An aspartate in a short loop, just where a strand gives way to a helix, is the landmark of this site on a PqqD family protein from Tistrella. The binder is an antibody Fv, numbered sequentially along each chain shown. All structures and effects on binding come from computer modelling rather than measurement.

Target sequence: MPITPETTVTRNDDLMIAEIDGEVVLMHVDKGNYYGLDQIGSDIWERMAGPVSVADLHAALVADYEGDAEEIRADLMELLERMAEHDLVRVAA

Starting design: VH: QVQLVQSGAEVKKPGASVKVSCKAFGYSFTLYSIHWVRQAPGQGLEWVGWIRPDSGSVNYAQKFQGRVTMTRDTSISTAYMELSRLRSDDTAVYYCARLSIISIALDIWGQGTMVTVSS VL: DIQMTQSPSSVSASVGDRVTIACRASESIYNFLNWYQQRPGKAPQLLIYAASNLESGVPSRFSGSGSGTDFTLTINSLQPEDFATYYCQQLLRGRVTFGGGTKLEIK

Here is the predicted structure of the unmutated complex.
Amino acid sequence: MPITPETTVTRNDDLMIAEIDGEVVLMHVDKGNYYGLDQIGSDIWERMAGPVSVADLHAALVADYEGDAEEIRADLMELLERMAEHDLVRVAA
Amino acid sequence: QVQLVQSGAEVKKPGASVKVSCKAFGYSFTLYSIHWVRQAPGQGLEWVGWIRPDSGSVNYAQKFQGRVTMTRDTSISTAYMELSRLRSDDTAVYYCARLSIISIALDIWGQGTMVTVSS
Amino acid sequence: DIQMTQSPSSVSASVGDRVTIACRASESIYNFLNWYQQRPGKAPQLLIYAASNLESGVPSRFSGSGSGTDFTLTINSLQPEDFATYYCQQLLRGRVTFGGGTKLEIK
């Protein structure tokens, strides 16, 4: 399913979550796969503690990070697509 | 195009310092850590450290602690690595590389900067 | 720091061969193990991340497996462009260690 600015993202509820030196480690309880997030990825993860639209997440990143808004949007979209591919987040129409 | 472009080759004498630059193109510089990795001629890859461009926070390999300084200028999307008190065994190609946010892998590498230290 | 032991240090093979390269960590690194390919005179390139996932654009003849301490990179049906040096790499707890490298040479 393609992700758009109107897409709502939520965390996958079945993950085990740990923090190591300010970085989030995610594990599928059933599958045993591990995914690390660096500190910026961990910040983005915390902003998805509840359901959030891609547009709202983008606006929050633009407010807090220095950089071109369109580059931030493109990187966020790629990040969310990879998260969905690995079943770390769920997307809803 | 997403890429990292590094400054040109340097020739230095022992005891001097070198500062290598790494300019990011086509992605949000402040969202990705930059790692520095070196490779002496005919040798393997050796990690030097990383910098977070958003905060300036750094982490250095123990071998380089006290001799390396990593900085960045977010206004021009450029990271820097400075190595001081150079020795002949610091002769190497120095790479910068971007760390992916998920999976934590060095997914984009600069072209490398040859630093030659000779008396 | 976590030590990464790579074997063999070199291997000679022919086009069409299957090659397996091993990497061992001194302690469990879960699946936080990456593989890089470095062609002569070029920068390294990410090949496989998180032990078994191919980076975009990497041919399906490459595969990775393993978890914990023991990992393998497999190349099925070697092609001329695959003759390069391969490095495994971990970065658990924000620190990076590379294996010593495996040079794959044409026989």

That aspartate is target Asp38. The heavy CDR3 loop pairs its backbone with those of target Asp38 and Gly36, and reaches the helix bearing target Leu79 and Met83. Heavy CDR1 lies against target Tyr65, Ile72 and their acidic neighbours, while light CDR1 covers the strands around target Val25 and Tyr34. Each trial is built on, and compared with, the best design so far, called the reference.

Trial 1 changes heavy isoleucine 101 to methionine, in CDR3. The variant's affinity is estimated to be far higher than that of the reference. Isoleucine makes a backbone hydrogen bond with target Asp38 and rests against target Leu79. Methionine keeps both contacts and also packs against target Asp38, Ile40 and Gly41, while heavy Leu31 picks up target Ile72. A longer, unbranched side chain probably fits this space more fully. The edit is carried forward.

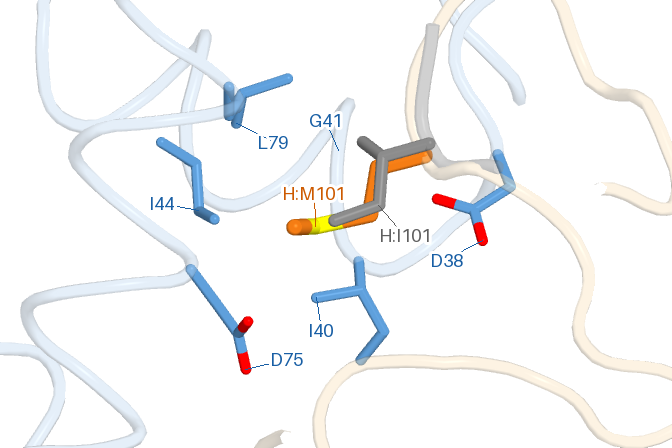
Heavy isoleucine 101 (gray) to methionine (orange), with target residues in blue, including Asp38, Ile40, Gly41 and Leu79. The close-ups each come from a single predicted structure, whose polar contacts are dashed; the description keeps to bonds found in a majority of the models.

Trial 2 combines heavy leucine 31 to aspartate with heavy serine 103 to glutamine. After these edits, the predicted affinity is much lower. In the reference, the leucine nestles among target Ile40, Tyr65 and Ile72, and the serine pairs its backbone with target Gly36. The variant cannot be placed reliably on the target. Burying a charge in a hydrophobic patch is a plausible cost, but the effects of the edits cannot be separated, and both are dropped.

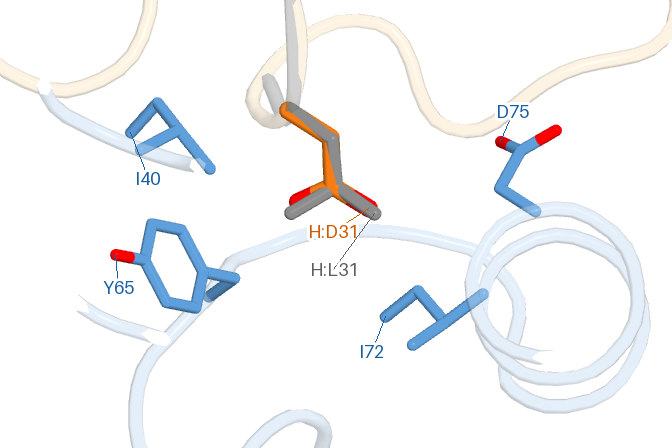
Heavy leucine 31 to aspartate, overlaid on the reference pose beside target Ile40, Tyr65 and Ile72.

In trial 3, the computed effect of light phenylalanine 32 to tryptophan on binding is negative. This CDR1 phenylalanine covers target Val25, Tyr34 and Gly36. Tryptophan trades target Tyr34 for Ile20, and light Asn31 loses its hydrogen bond to the target Tyr34 backbone. The larger ring seems to disturb how the loop sits on the strand, so phenylalanine stays.

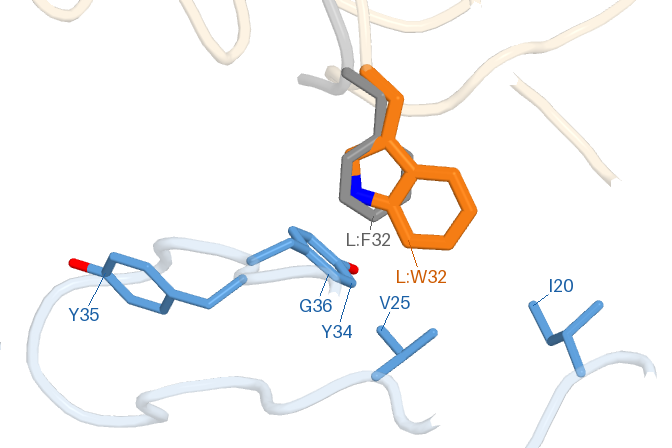
Light phenylalanine 32 to tryptophan, with target Ile20, Val25, Tyr34 and Gly36.

Trial 4 examines binding for heavy serine 28 to lysine, and the predicted result is a large loss. This CDR1 serine tucks against target Ile72, hydrogen bonding to target Asp75 and to the backbone of target Glu71 and Ile72. With lysine, no dependable binding arrangement emerges. Despite the acidic surroundings, there is probably too little room for a long side chain. The reference stands.

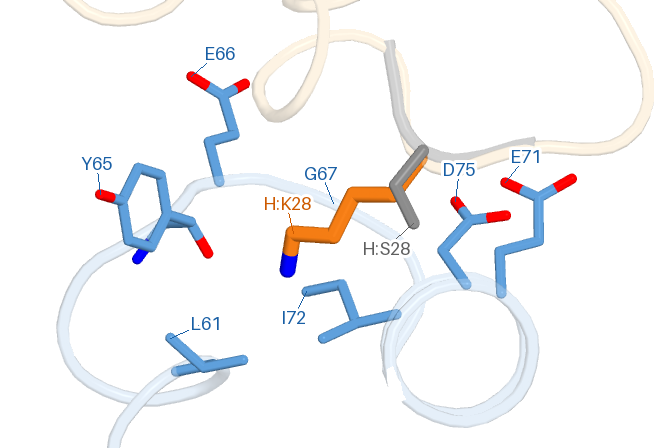
Heavy serine 28 to lysine, overlaid on the reference pose near target Glu71, Ile72 and Asp75.

Trial 5 changes heavy glycine 26 to alanine, and affinity is estimated to be close to that of the reference. Either residue only grazes target Glu71 from the edge of CDR1, so the added methyl group apparently finds little to engage. Glycine is retained.

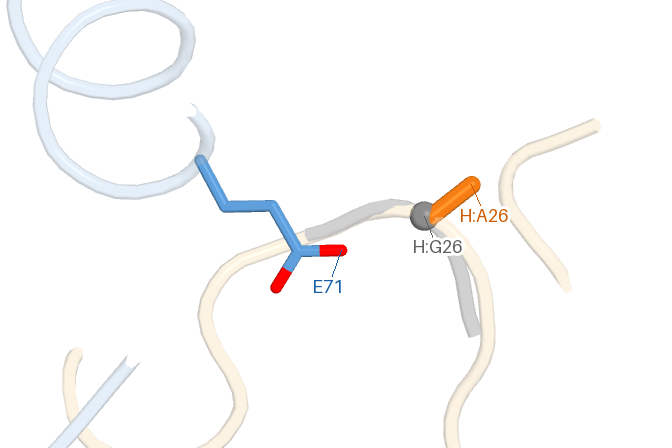
Heavy glycine 26 to alanine, with target Glu71.

After heavy tyrosine 27 to histidine, in trial 6, the modelled affinity is about the same. Both rings make only glancing contact with target Glu71 and Asp75. Heavy Tyr32 gains a hydrogen bond to target Asp75, a reminder that a new polar contact need not bring a net benefit, since it must compete with water. The edit is not kept.

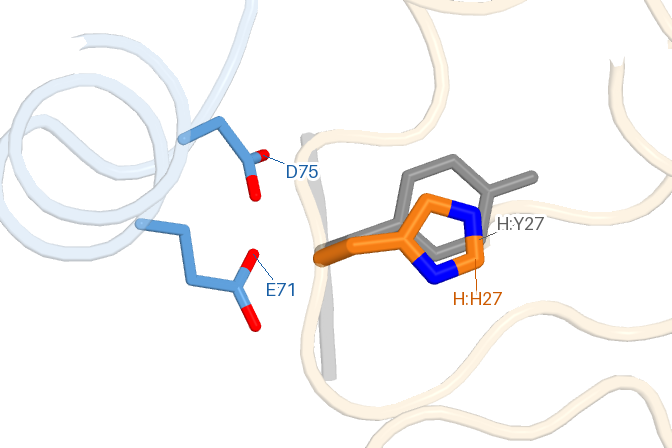
Heavy tyrosine 27 to histidine, with target Glu71 and Asp75.

Trial 7 changes heavy isoleucine 102 to glutamate, and the predicted effect on binding is strongly negative. From CDR3, isoleucine fits among target Leu37, Leu79, Arg82 and Met83. The variant has no trustworthy modelled position. Although glutamate could in principle pair with the arginine, this mostly hydrophobic pocket likely cannot repay the cost of stripping water from a carboxylate. Isoleucine remains.

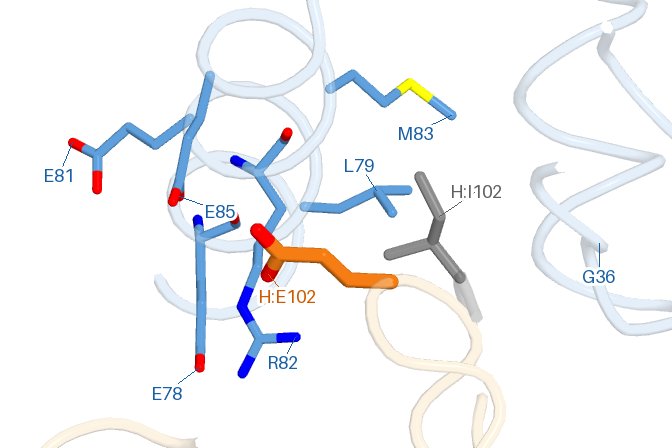
Heavy isoleucine 102 to glutamate, overlaid on the reference pose near target Leu79, Arg82 and Met83.

Trial 8 looks at binding for heavy tyrosine 27 to lysine, and the computed result is a large loss. Where tyrosine brushes target Glu71 and Asp75, lysine lies against target Ala74. Its neighbours rearrange: heavy Thr30 and Leu31 gain backbone hydrogen bonds to target Asp75, and heavy Thr30 meets target Ile72, but heavy Ser28 loses its hold on target Glu71 and Ile72. Since histidine is tolerated, a ring here may support the shape of CDR1. The edit is discarded.

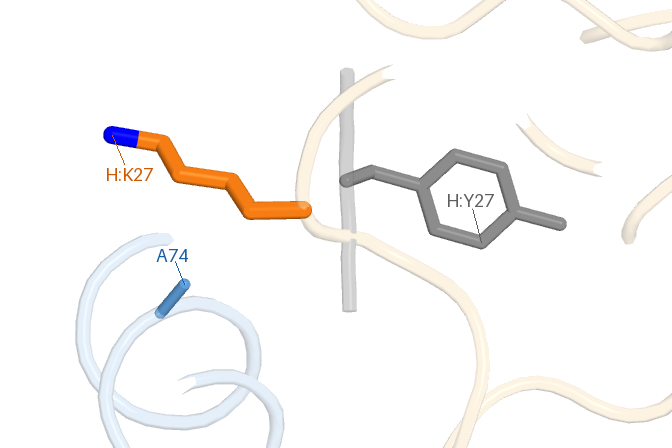
Heavy tyrosine 27 to lysine near target Ala74, with the reference binder overlaid on the new pose.

Trial 9 changes heavy serine 100 to alanine, and the estimated affinity is near that of the reference. Both residues merely skim target Asp38, suggesting that this hydroxyl contributes little despite its place in CDR3. The reference is unchanged.

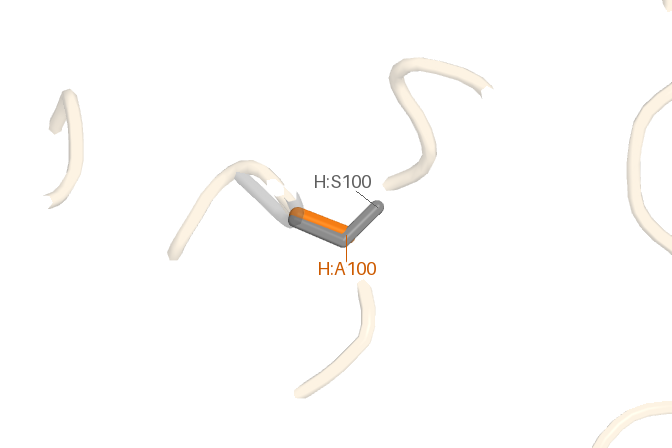
Heavy serine 100 to alanine, with no target residue near enough to draw.

Trial 10 changes light tyrosine 49 to glutamate, in the framework. After this edit, the expected affinity is essentially the same. A hydrogen bond to target His86 gives way to a salt bridge with target Arg82, while heavy Ile102 loses contact with target Met83. The gain and losses may simply cancel, and tyrosine is kept.

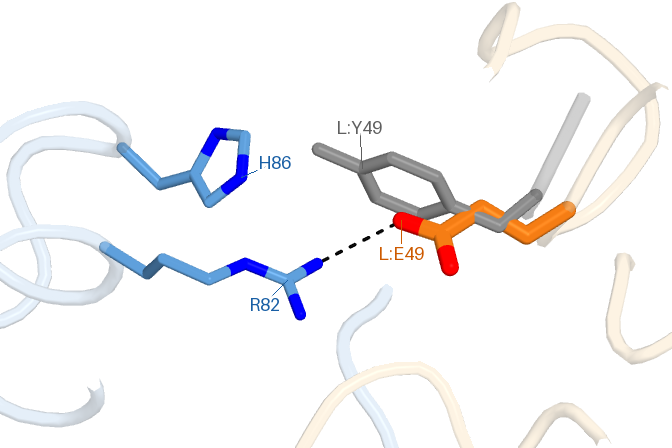
Light tyrosine 49 to glutamate, with target Arg82 and His86.

In trial 11, the modelled effect of heavy serine 28 to alanine on binding is positive. Alanine gives up the hydroxyl's hydrogen bonds, keeps the backbone bond to target Asp75, and sits against target Glu71 and Ile72. Elsewhere, light Arg93 meets target Ile20, and light Tyr49 loses its bond to target His86. Taken with the lysine result, this suggests that small size matters more here than side-chain hydrogen bonding. Heavy Ala28 joins heavy Met101 in the reference.

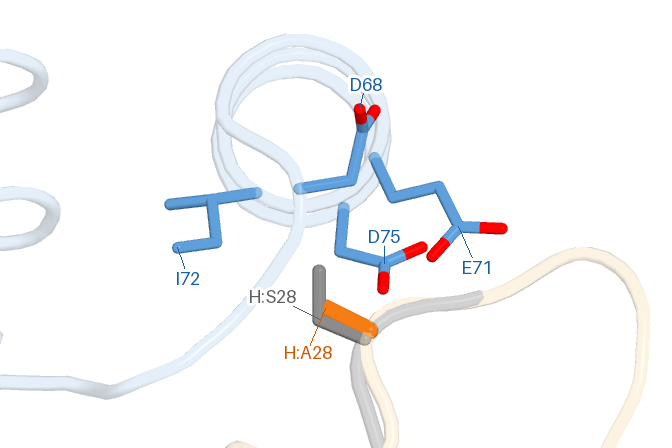
Heavy serine 28 to alanine, with target Glu71, Ile72 and Asp75.

Trial 12 examines binding for heavy leucine 31 to threonine together with light phenylalanine 32 to tryptophan, and the prediction is a large loss. The leucine contacts target Tyr65 and Ile72, and the phenylalanine target Val25, Tyr34 and Gly36. The variant's placement is too uncertain to assign new contacts. Tryptophan alone is unfavorable in trial 3, and the shorter, more polar threonine may add to the damage. Neither is adopted.

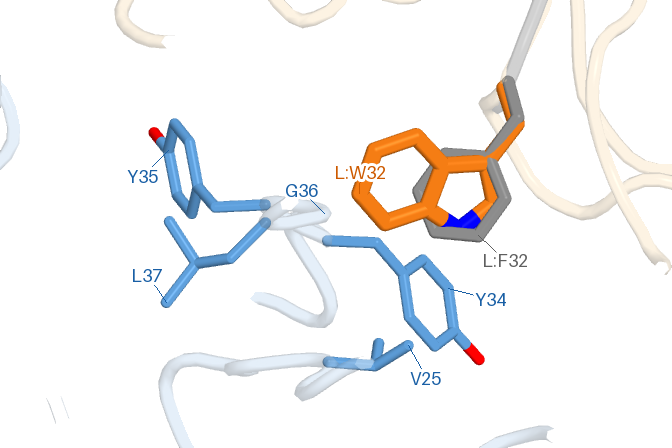
Light phenylalanine 32 to tryptophan, overlaid on the reference pose near target Val25, Tyr34 and Gly36.

Trial 13 changes light serine 52 to asparagine, and affinity is estimated to be similar to that of the reference. Neither residue makes lasting contact with the target from this CDR2 position, which presumably explains the indifference. Serine stays.

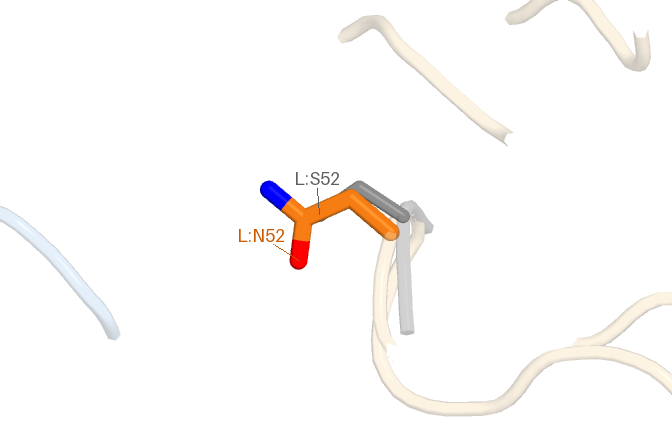
Light serine 52 to asparagine, with no target residue within drawing distance.

Trial 14 pairs heavy alanine 28 to serine with heavy methionine 101 to leucine. After these edits, the computed affinity is far lower. Serine recovers its earlier hydrogen bonds. Leucine keeps the backbone bond to target Asp38 and the contact with target Leu79, but touches target Ile40 in place of Gly41. Other packing shifts too, with heavy Ile102 reaching target Leu88 and light Tyr30 replacing light Arg93 at target Ile20. Undoing trial 11 probably explains part of the loss, and branched leucine may fit less well than methionine, though it is not tested alone. Both edits are dropped.

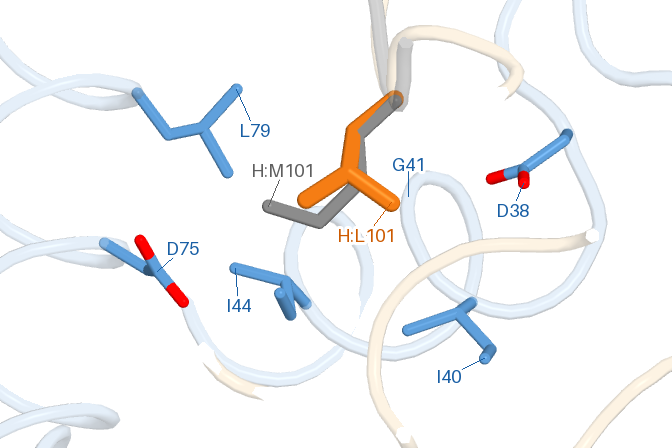
Heavy methionine 101 to leucine, with target Asp38, Ile40, Gly41 and Leu79.

Trial 15 combines heavy aspartate 54 to asparagine, in CDR2, with heavy isoleucine 104 to lysine, in CDR3. The predicted effect on binding is positive. Asparagine, like aspartate, rests on target Tyr65. Lysine preserves isoleucine's packing along target Gly36, Leu37 and Asp38 and adds a salt bridge to target Glu23, which heavy Arg52 now also engages. Heavy Met101 regains target Ile40 and light Tyr49 regains target His86, although heavy Ser103 loses its backbone bond to target Gly36 and light Arg93 leaves target Ile20. Both edits make the binder more positive, which plausibly suits this acidic surface, but neither can be credited alone. Both are kept.

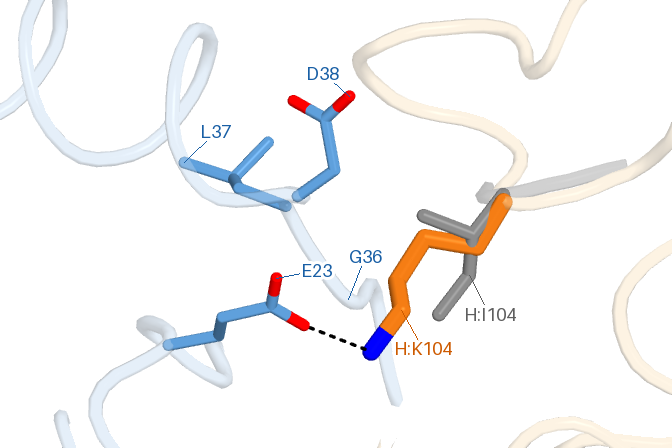
Heavy isoleucine 104 to lysine, with target Glu23, Gly36, Leu37 and Asp38.

The best design overall carries heavy Ala28, Asn54, Met101 and Lys104, with the light chain unchanged. It is predicted to bind far better than the starting design, and its interface is modelled with confidence.

Final design: VH: QVQLVQSGAEVKKPGASVKVSCKAFGYAFTLYSIHWVRQAPGQGLEWVGWIRPNSGSVNYAQKFQGRVTMTRDTSISTAYMELSRLRSDDTAVYYCARLSMISKALDIWGQGTMVTVSS VL: DIQMTQSPSSVSASVGDRVTIACRASESIYNFLNWYQQRPGKAPQLLIYAASNLESGVPSRFSGSGSGTDFTLTINSLQPEDFATYYCQQLLRGRVTFGGGTKLEIK

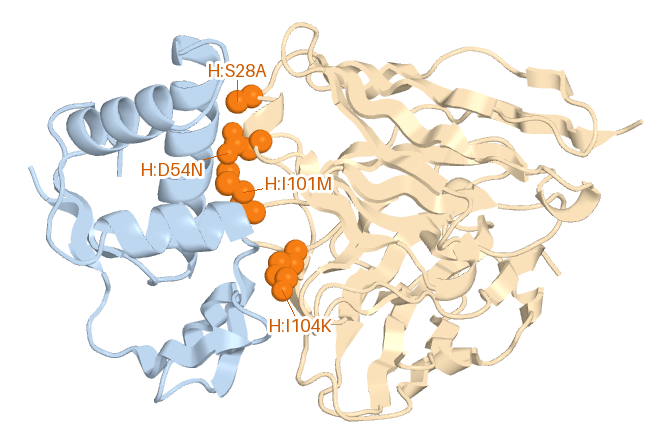
The whole final complex, with the target pale blue, the binder pale orange and side chains that differ from the start as orange spheres.

For this target, the predictions favor a hydrophobic centre anchored by backbone pairing with target Asp38. That means flexible methionine at heavy 101 between target Gly41 and Leu79, isoleucine at heavy 102 beside target Leu37 and Met83, and probably leucine at heavy 31 against target Tyr65 and Ile72. Around the centre they favor small alanine at heavy 28, a ring at heavy 27, and phenylalanine over tryptophan at light 32. Lysine at heavy 104, within reach of target Glu23, is favored together with neutral asparagine at heavy 54. The edits tried at heavy 26 and 100 and light 49 and 52 make little predicted difference. What the predictions discourage is charge in the hydrophobic patches and lysine at heavy 27 or 28, however inviting the nearby acidic residues look.